Target, the 24.9 kDa protein in the picA locus of Rhizobium radiobacter: MGLPFQIEYGQTTGRPELIEDALRQFSAALALTADAGGLYVHGYDESRNQRWANPASGKSPAIWARAVGWLAMALVDALVILPDDSATAELRERTRRLLAGIIARQTQAGLWMQVLDNQGLAGNYAETSASAMFAYALLRAARLGLLRGEEAKAALSAGRQALAALLETRLELDEQGVARLTGIVHVAGLGGFDGNYRDGTPDYYLTEPVVSDDAKGVGPLMMAYAESLLLAR

Starting design, an 81-residue minibinder: SEIARILEIFFDQFRKAALEAAREADDPELRRAARAAAENMMRELDRDPSYDETIEIFMRYASSVMGYIARHTGEDWWRRN

Modelled complex:
């Protein structure tokens, strides 16, 4: 159950404490994972005992694109259904800054790198699922008024460029019309898993398999495409 | 129409991918949620919705299943005890 669902549930059932709780969780997540570059790291360990955690801050060391994608989608989905008032003002400002930071890291080809903030990192690559999540978040934020004016124009331009690039370079159709979506990192995480330790370094995120048709890429692409159709009407 | 064909292609692709994710995770709850979301979408489409409503039906379908996937992946975890 995600925070946007909790907000919607609180609205429909008249339980404002659920909405307030969701906003506190968003605020905590942003504060605890904030990076000096205006993006957000993958994780935070309160204990600081995990090898991946910075001993002072508790933060993991890298900006993983799909983790930012999950965050961006959740923030946009939550804020477009909430009133624009003092209770959401700080979260709206942080979300606008995050979306601007995402736009600033869009590659010339229109996609985003697996390690989001280091385009020059050897072995880095444009990652399809995060690119689709960013396209969705940018198009939706512009369409539903979370971004306005010049910010909305920039988000529309970036989101449309990303969607076009995904459809042109990552989506393949065979002779039977069966789709294949390429360039998706299968999974990533922090800490021990299946006999290995995931240390959260930039290089770690480059070791995970790149696959086709993973739901984490296909879903956001479908959602971004749907947003583009609603904008075109 | 071309729009309907494209959305059906994405629907087929995502439906298969979601069921594969559930099988890989050995997660019958995700499998049931993915199937229920698809069935609900088909019921809504059977009511002959408008162009905009059709697009929103496909988006809600994908968004619903993505919510279950996010819960099970741990990839959006940003706080630990």

The site centered on a largely nonpolar helical stretch of the target, from Ala215 to Leu230, against which binder helices 1 and 3 lay. The binder's C-terminal loop reached target Trp64, Arg66 and Trp70. Nothing was measured experimentally; all structures and binding effects were computational predictions.

## Mutant 1: Phe58Met/Met59Leu/Asn81His

In helix 3, Phe58 rested on target Met222, and Met59 on target Met223, Ala226 and Glu227. Terminal Asn81 grazed target Asp45 and Glu46. The mutant was a stronger predicted hit than the starting design and became the parent sequence, the base for further replacements. Met58 and Leu59 kept the same partners, His81 had no stable contact, and binder Phe14 gained target Met222. Nonpolar fit may have improved, but no replacement could be credited individually.

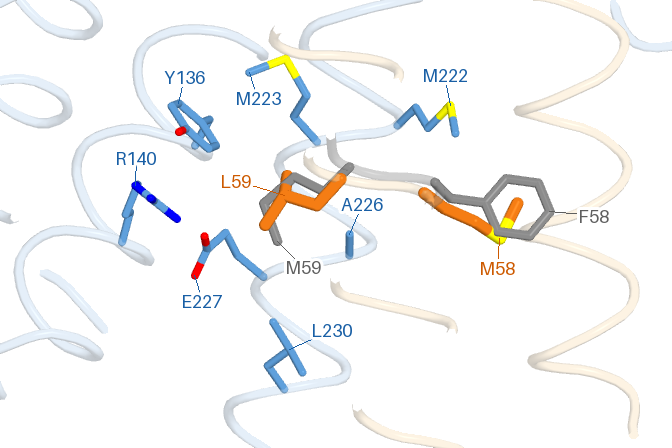
Phe58Met and Met59Leu near target Met222, Met223 and Ala226, with old side chains gray, new ones orange and target residues blue. Only one of the repeated predictions is pictured each time, with dashes for its possible hydrogen bonds; the text follows the consensus of the predictions, so the two can differ.

## Mutant 2: Ile55Lys/Met66Ile/Trp77Tyr

In helix 3, Ile55 contacted target Ala226, Leu229 and Leu230, and Met66 contacted target Trp70, Gly219 and Pro220. Loop residue Trp77 brushed target His42. The replacements were predicted to make the binder far less potent than the parent sequence. No reliable pose emerged. A charge on a nonpolar patch was a plausible cause, although the other replacements could have contributed.

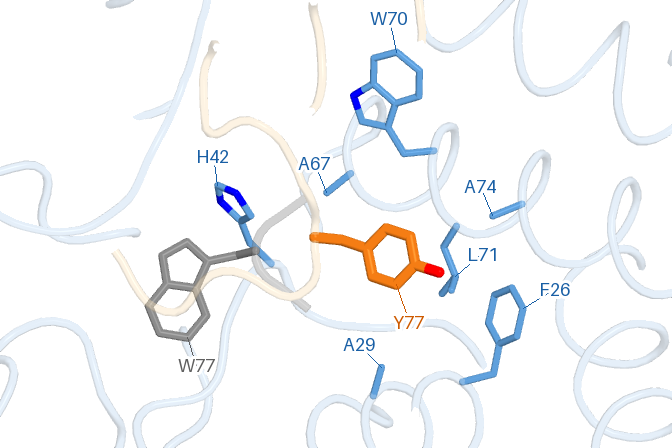
Trp77Tyr with target Ala29, His42 and Trp70.

## Mutant 3: Phe11Ile/Ala36Ser/Glu75Asp

Phe11 in helix 1 touched target Met222, while Ala36 in helix 2 had no stable partner. Loop residue Glu75 formed a salt bridge with target Arg66 and hydrogen bonds with target His42 and Trp70. Carrying these replacements, the binder was essentially unchanged in predicted binding. Asp75 preserved those polar interactions, presumably because it kept the carboxylate, and Ile11 only grazed target Met222.

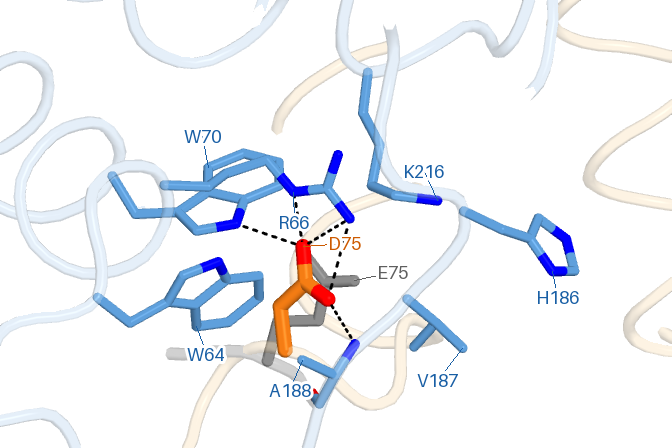
Glu75Asp with target Trp64, Arg66 and Trp70.

## Mutant 4: Ile9Gly/Asp76Ala

Ile9 in helix 1 lightly touched target Leu173, Gly177 and Ala179, and loop residue Asp76 lay against target Trp70. The pair was expected to leave binding about as it was. Gly9 lost those light contacts, while Ala76 stayed on the tryptophan, suggesting that this contact needed no charge.

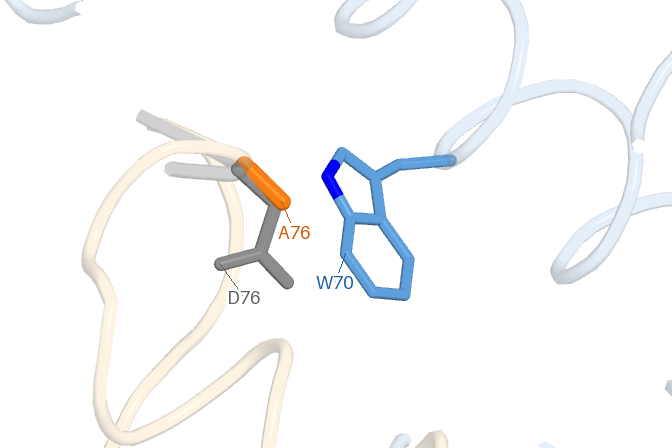
Asp76Ala with target Trp70.

## Mutant 5: Glu75Phe

Besides its polar bonds, Glu75 packed against target Trp64, Val187 and Lys216. When modeled, phenylalanine appeared to leave binding largely unaffected. The ring settled against target Trp70, Leu71 and Ala74, where nonpolar contact may have offset the lost salt bridge and hydrogen bonds.

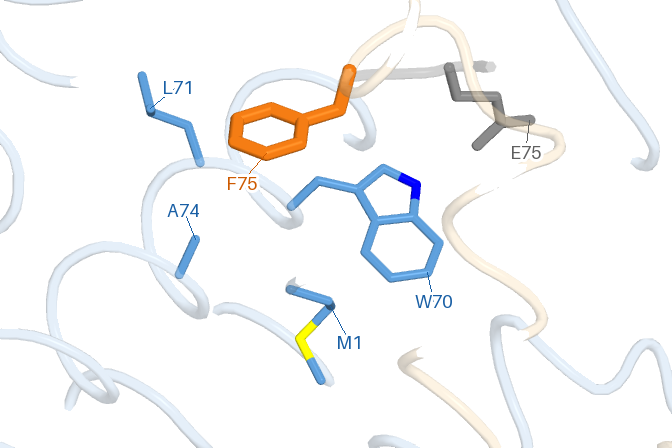
Glu75Phe with target Trp70, Leu71 and Ala74, the old binder overlaid on the new pose.

## Mutant 6: Ala62Trp/Asp76Ile

Ala62 in helix 3 sat against target Met222 and Met223, and Asp76 against target Trp70. The variant showed far poorer predicted binding. Both new residues kept those partners, but helix 1 contacts were rearranged. The bulky tryptophan may have crowded the interface, though its effect was not separated from that of Ile76.

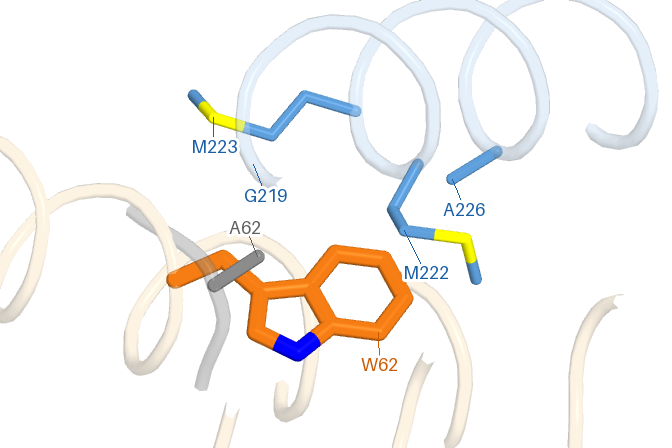
Ala62Trp with target Met222 and Met223.

## Mutant 7: Phe11Tyr/Glu24Asn

In helix 1, Phe11 contacted target Met222, and Glu24 skimmed target His186. The mutant was a predicted hit comparable to the parent sequence. Tyr11 retained the methionine contact, probably through its similar ring, and Asn24 had no stable partner.

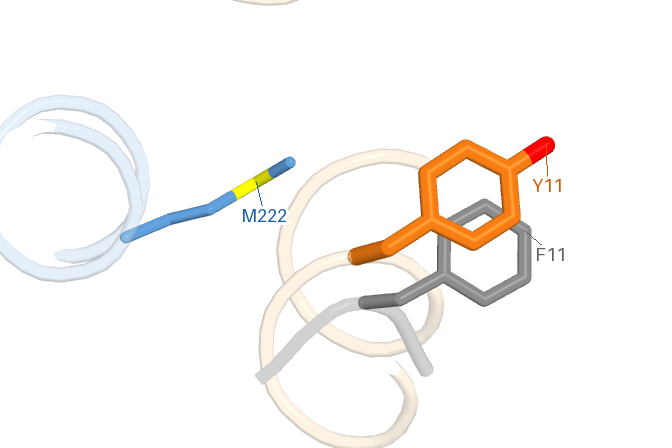
Phe11Tyr with target Met222.

## Mutant 8: Phe10Leu/Ser64Asp

Phe10 in helix 1 lay among target Leu167, Leu171, Leu221, Met222 and Tyr225, whereas Ser64 in helix 3 made no lasting contact. Predictions left the binder about as potent as the parent sequence. The pose shifted, placing Leu10 on target Ala179 and Val218. New helix 1 contacts may have balanced those lost.

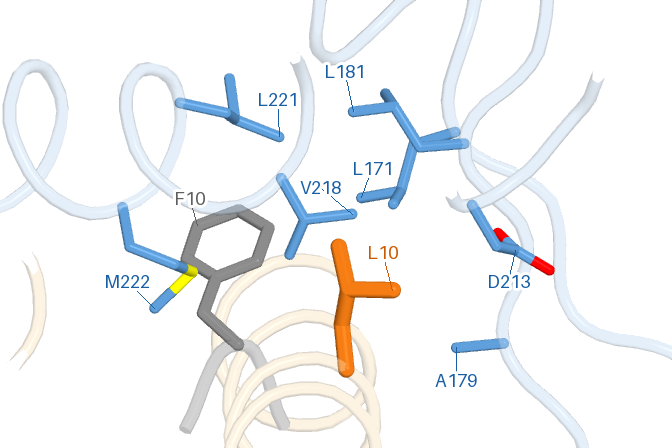
Phe10Leu with target Ala179, Val218 and Leu221.

## Mutant 9: Ile6Met/Phe11Lys/Met66Trp

Ile6 in helix 1 touched target Tyr225, Phe11 touched target Met222, and Met66 met target Trp70, Gly219 and Pro220. With these replacements, the binder was severely impaired in predicted binding. Met6 kept its partner, Lys11 lost contact, and Trp66 added target Ala215 and Lys216, with a hydrogen bond to the alanine's backbone. Charge at position 11 or bulk at 66 may have outweighed these additions.

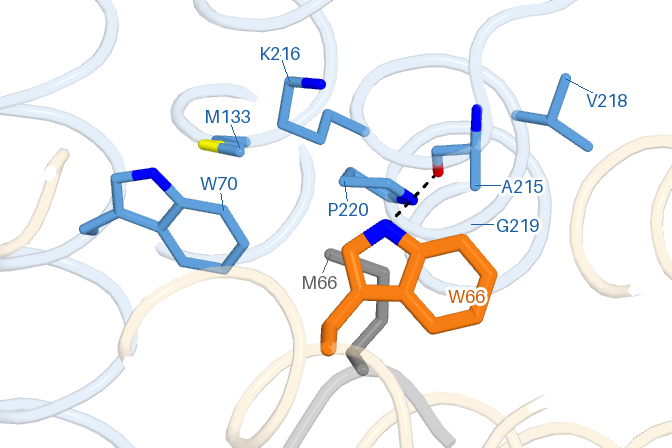
Met66Trp with target Trp70, Ala215 and Lys216.

## Mutant 10: Tyr68His

Tyr68 in helix 3 had no persistent target contact. Histidine was expected to improve binding slightly, and the mutant became the parent sequence. His68 also lacked a partner. Binder Asp52 gained target Leu230, but the contacts did not clearly explain the improvement.

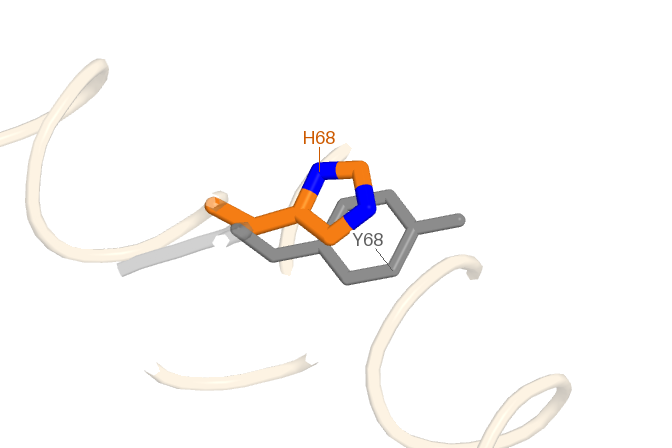
Tyr68His, with no target residue near enough to draw.

## Mutant 11: Phe10Leu

Phe10, in the nonpolar patch around target Leu221, was now replaced alone. In the model, leucine appeared to enhance binding slightly, and it was carried forward. Leu10 retained target Leu171, Leu221, Met222 and Tyr225 but not Leu167, while binder Leu7 gained target Ala226. In this background, the smaller side chain may have let helix 1 settle better.

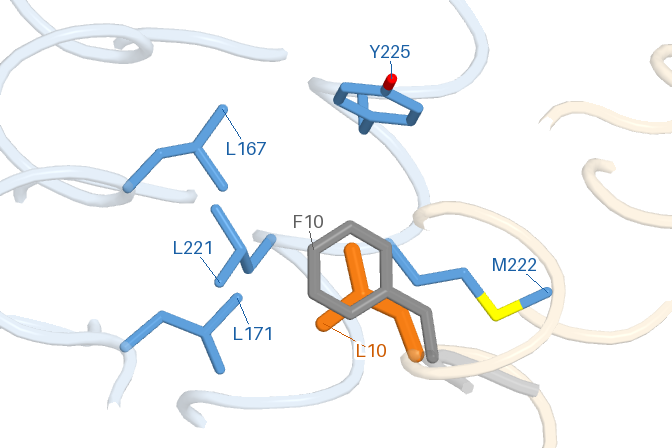
Phe10Leu with target Leu171, Leu221, Met222 and Tyr225.

## Mutant 12: Leu7Ile/Ala62Gly

Leu7 in helix 1 contacted target Tyr225, Ala226 and Leu229, and Ala62 contacted target Met222 and Met223. The variant showed essentially unchanged predicted binding. Ile7 lost target Ala226, and Gly62 only brushed the methionines, suggesting that the surrendered contacts mattered little.

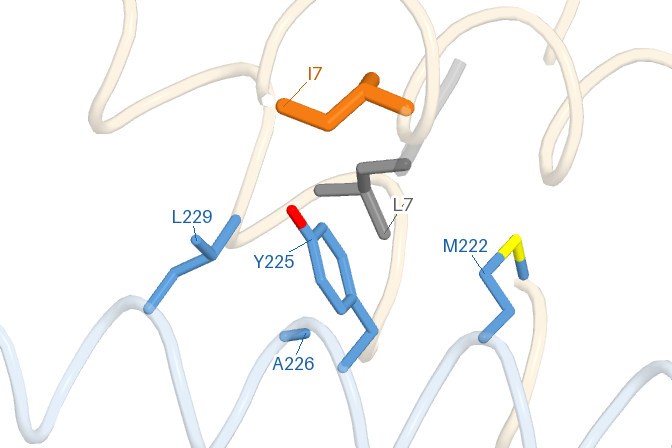
Leu7Ile with target Tyr225, Ala226 and Leu229.

## Mutant 13: Ala21Leu/Ala62Gly

Ala21 in helix 1 had no stable partner, and Ala62 lay on target Met222 and Met223. The mutant was a stronger predicted hit than the parent sequence and succeeded it. Leu21 grazed target Ala215, and Gly62 grazed the methionines. Binder Ala17 gained target Val218, and binder Met58 gained target Tyr225. The helices may have seated better. Since Gly62 had brought no gain alongside Ile7, Leu21 possibly contributed, but neither was tested alone.

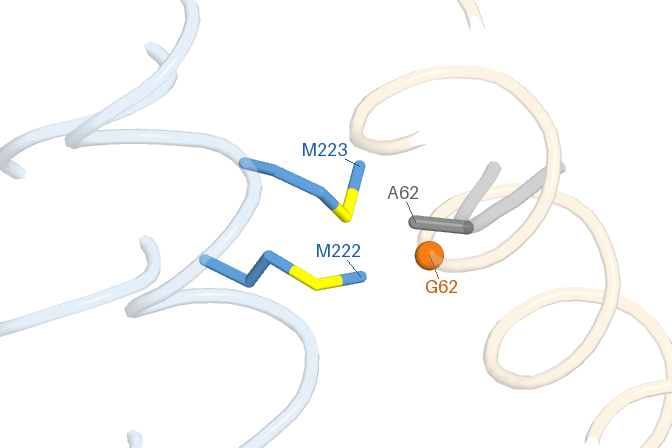
Ala62Gly with target Met222 and Met223.

## Mutant 14: Leu10Met/Tyr51Phe

Leu10 contacted target Leu221, Met222 and Tyr225, and Tyr51 in helix 3 skimmed target Leu229. The pair was predicted to render the binder less potent. Met10 kept the same partners, Phe51 had none, and binder Gln13 lost its hydrogen bond to target Asp213. The contacts did not reveal which replacement was responsible.

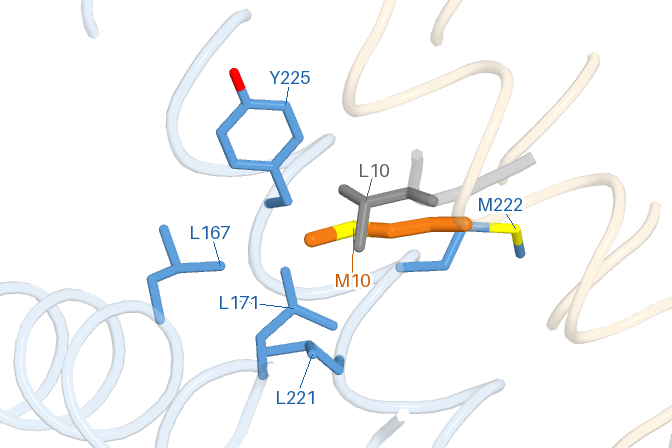
Leu10Met with target Leu221, Met222 and Tyr225.

## Mutant 15: Leu59Val

Leu59 rested on target Met223 and Ala226. Carrying valine, the binder was about unchanged in computed binding. The shorter side chain made only marginal contact with target Arg140, Ala226 and Glu227. Gains elsewhere, including binder Leu21 against target Ala215, may have compensated.

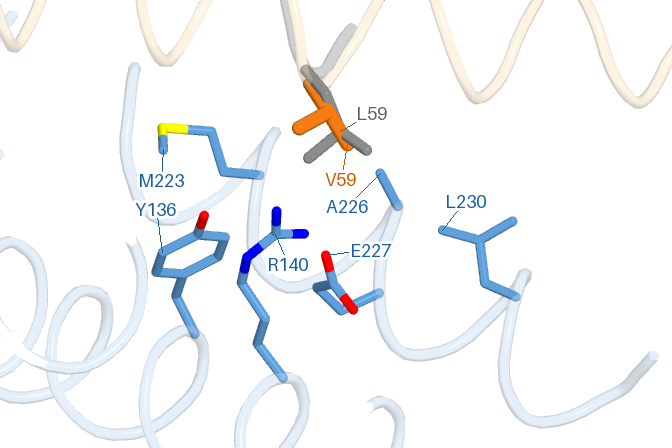
Leu59Val with target Arg140, Met223, Ala226 and Glu227.

## Mutant 16: Arg80Leu

Arg80 in the terminal loop lightly touched target Gln25. Leucine was expected to weaken binding greatly. Leu80 lay against target Ala29 and Leu32 in a shifted pose, and binder Ile3 and Ile6 lost target Leu229 and Tyr225, respectively. The penalty may have reflected this displacement more than the leucine itself.

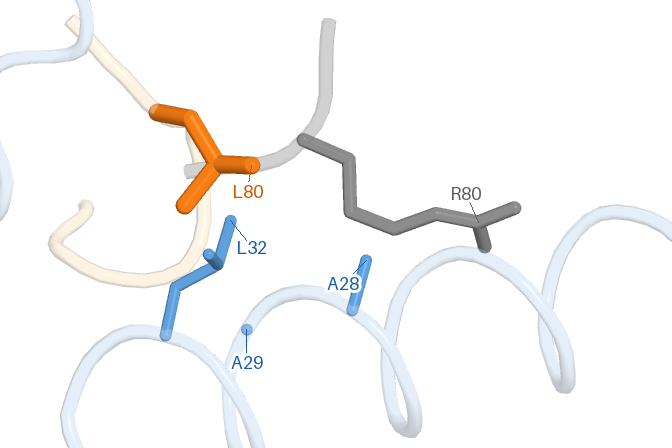
Arg80Leu with target Ala28, Ala29 and Leu32, the old binder overlaid on the new pose.

## Mutant 17: Gln13Leu

Gln13 in helix 1 touched target Ala179 and hydrogen-bonded to target Asp213. The modeled replacement appeared to leave binding largely unaffected. Leu13 contacted target Ala179, Arg180 and Val218, apparently exchanging the hydrogen bond for packing of similar value.

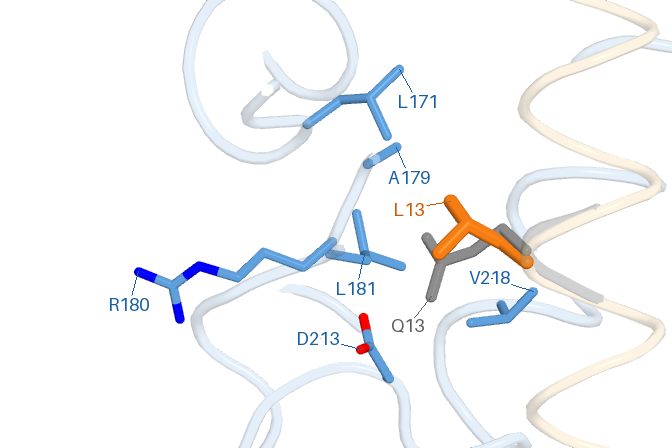
Gln13Leu with target Ala179, Arg180, Asp213 and Val218.

## Mutant 18: Ile3Thr/Ala33Pro/Arg80Leu

Ile3 in helix 1 contacted target Leu229, Ala33 in helix 2 had no stable partner, and Arg80 grazed target Gln25. The variant showed roughly unchanged predicted binding and was not retained. Thr3 skimmed target Tyr225 and Leu229, and Pro33 made no lasting contact. Leu80 now met target Tyr44 without the earlier pose shift, suggesting that its cost depended on the surrounding sequence.

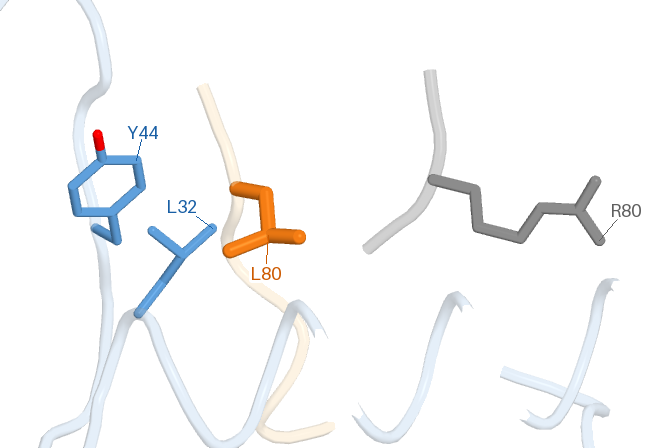
Arg80Leu with target Leu32 and Tyr44, the old binder overlaid on the new pose.

## Final design and target preferences

Mutant 13 was the best design: SEIARILEILFDQFRKAALELAREADDPELRRAARAAAENMMRELDRDPSYDETIEIMLRYGSSVMGHIARHTGEDWWRRH

It carried Phe10Leu/Ala21Leu/Phe58Met/Met59Leu/Ala62Gly/Tyr68His/Asn81His and was predicted to bind far better than the starting design, with a confidently modeled interface.

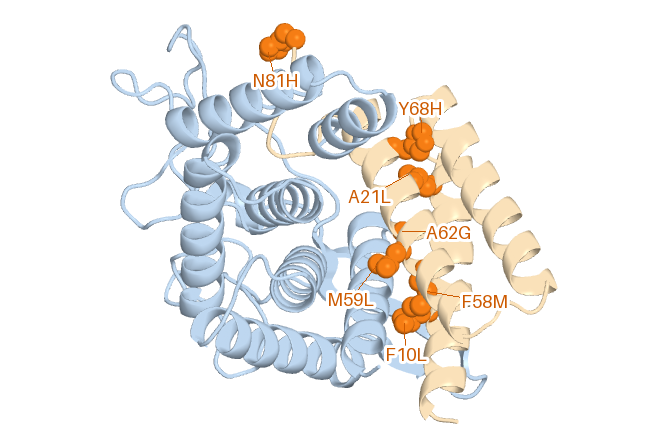
The final complex, with the target pale blue, the binder pale orange and side chains that differ from the start as orange spheres.

The predictions favored a nonpolar two-helix face over target Ala215 to Leu230, built around binder Leu10, Phe14, Ile55, Met58, Leu59 and Met66 and flanked by Ile3, Ile6 and Leu7. Leucine had a slight edge over phenylalanine at position 10, position 59 tolerated valine, and position 62 suited alanine or glycine. In the loop, binder residues 75 and 76 engaged target Trp70, and binder Trp77 lay among target Ala29, Leu30, His42 and Leu71. Positions 13 and 75 accepted either polar bonding or nonpolar packing.

The predictions disfavored mutants with lysine at binder position 11 or 55, or tryptophan at 62 or 66, although each appeared only alongside other replacements. They also disfavored Leu10Met/Tyr51Phe, and Arg80Leu on its own. Overall, they favored side chains that fitted the nonpolar face without adding charge or excess bulk.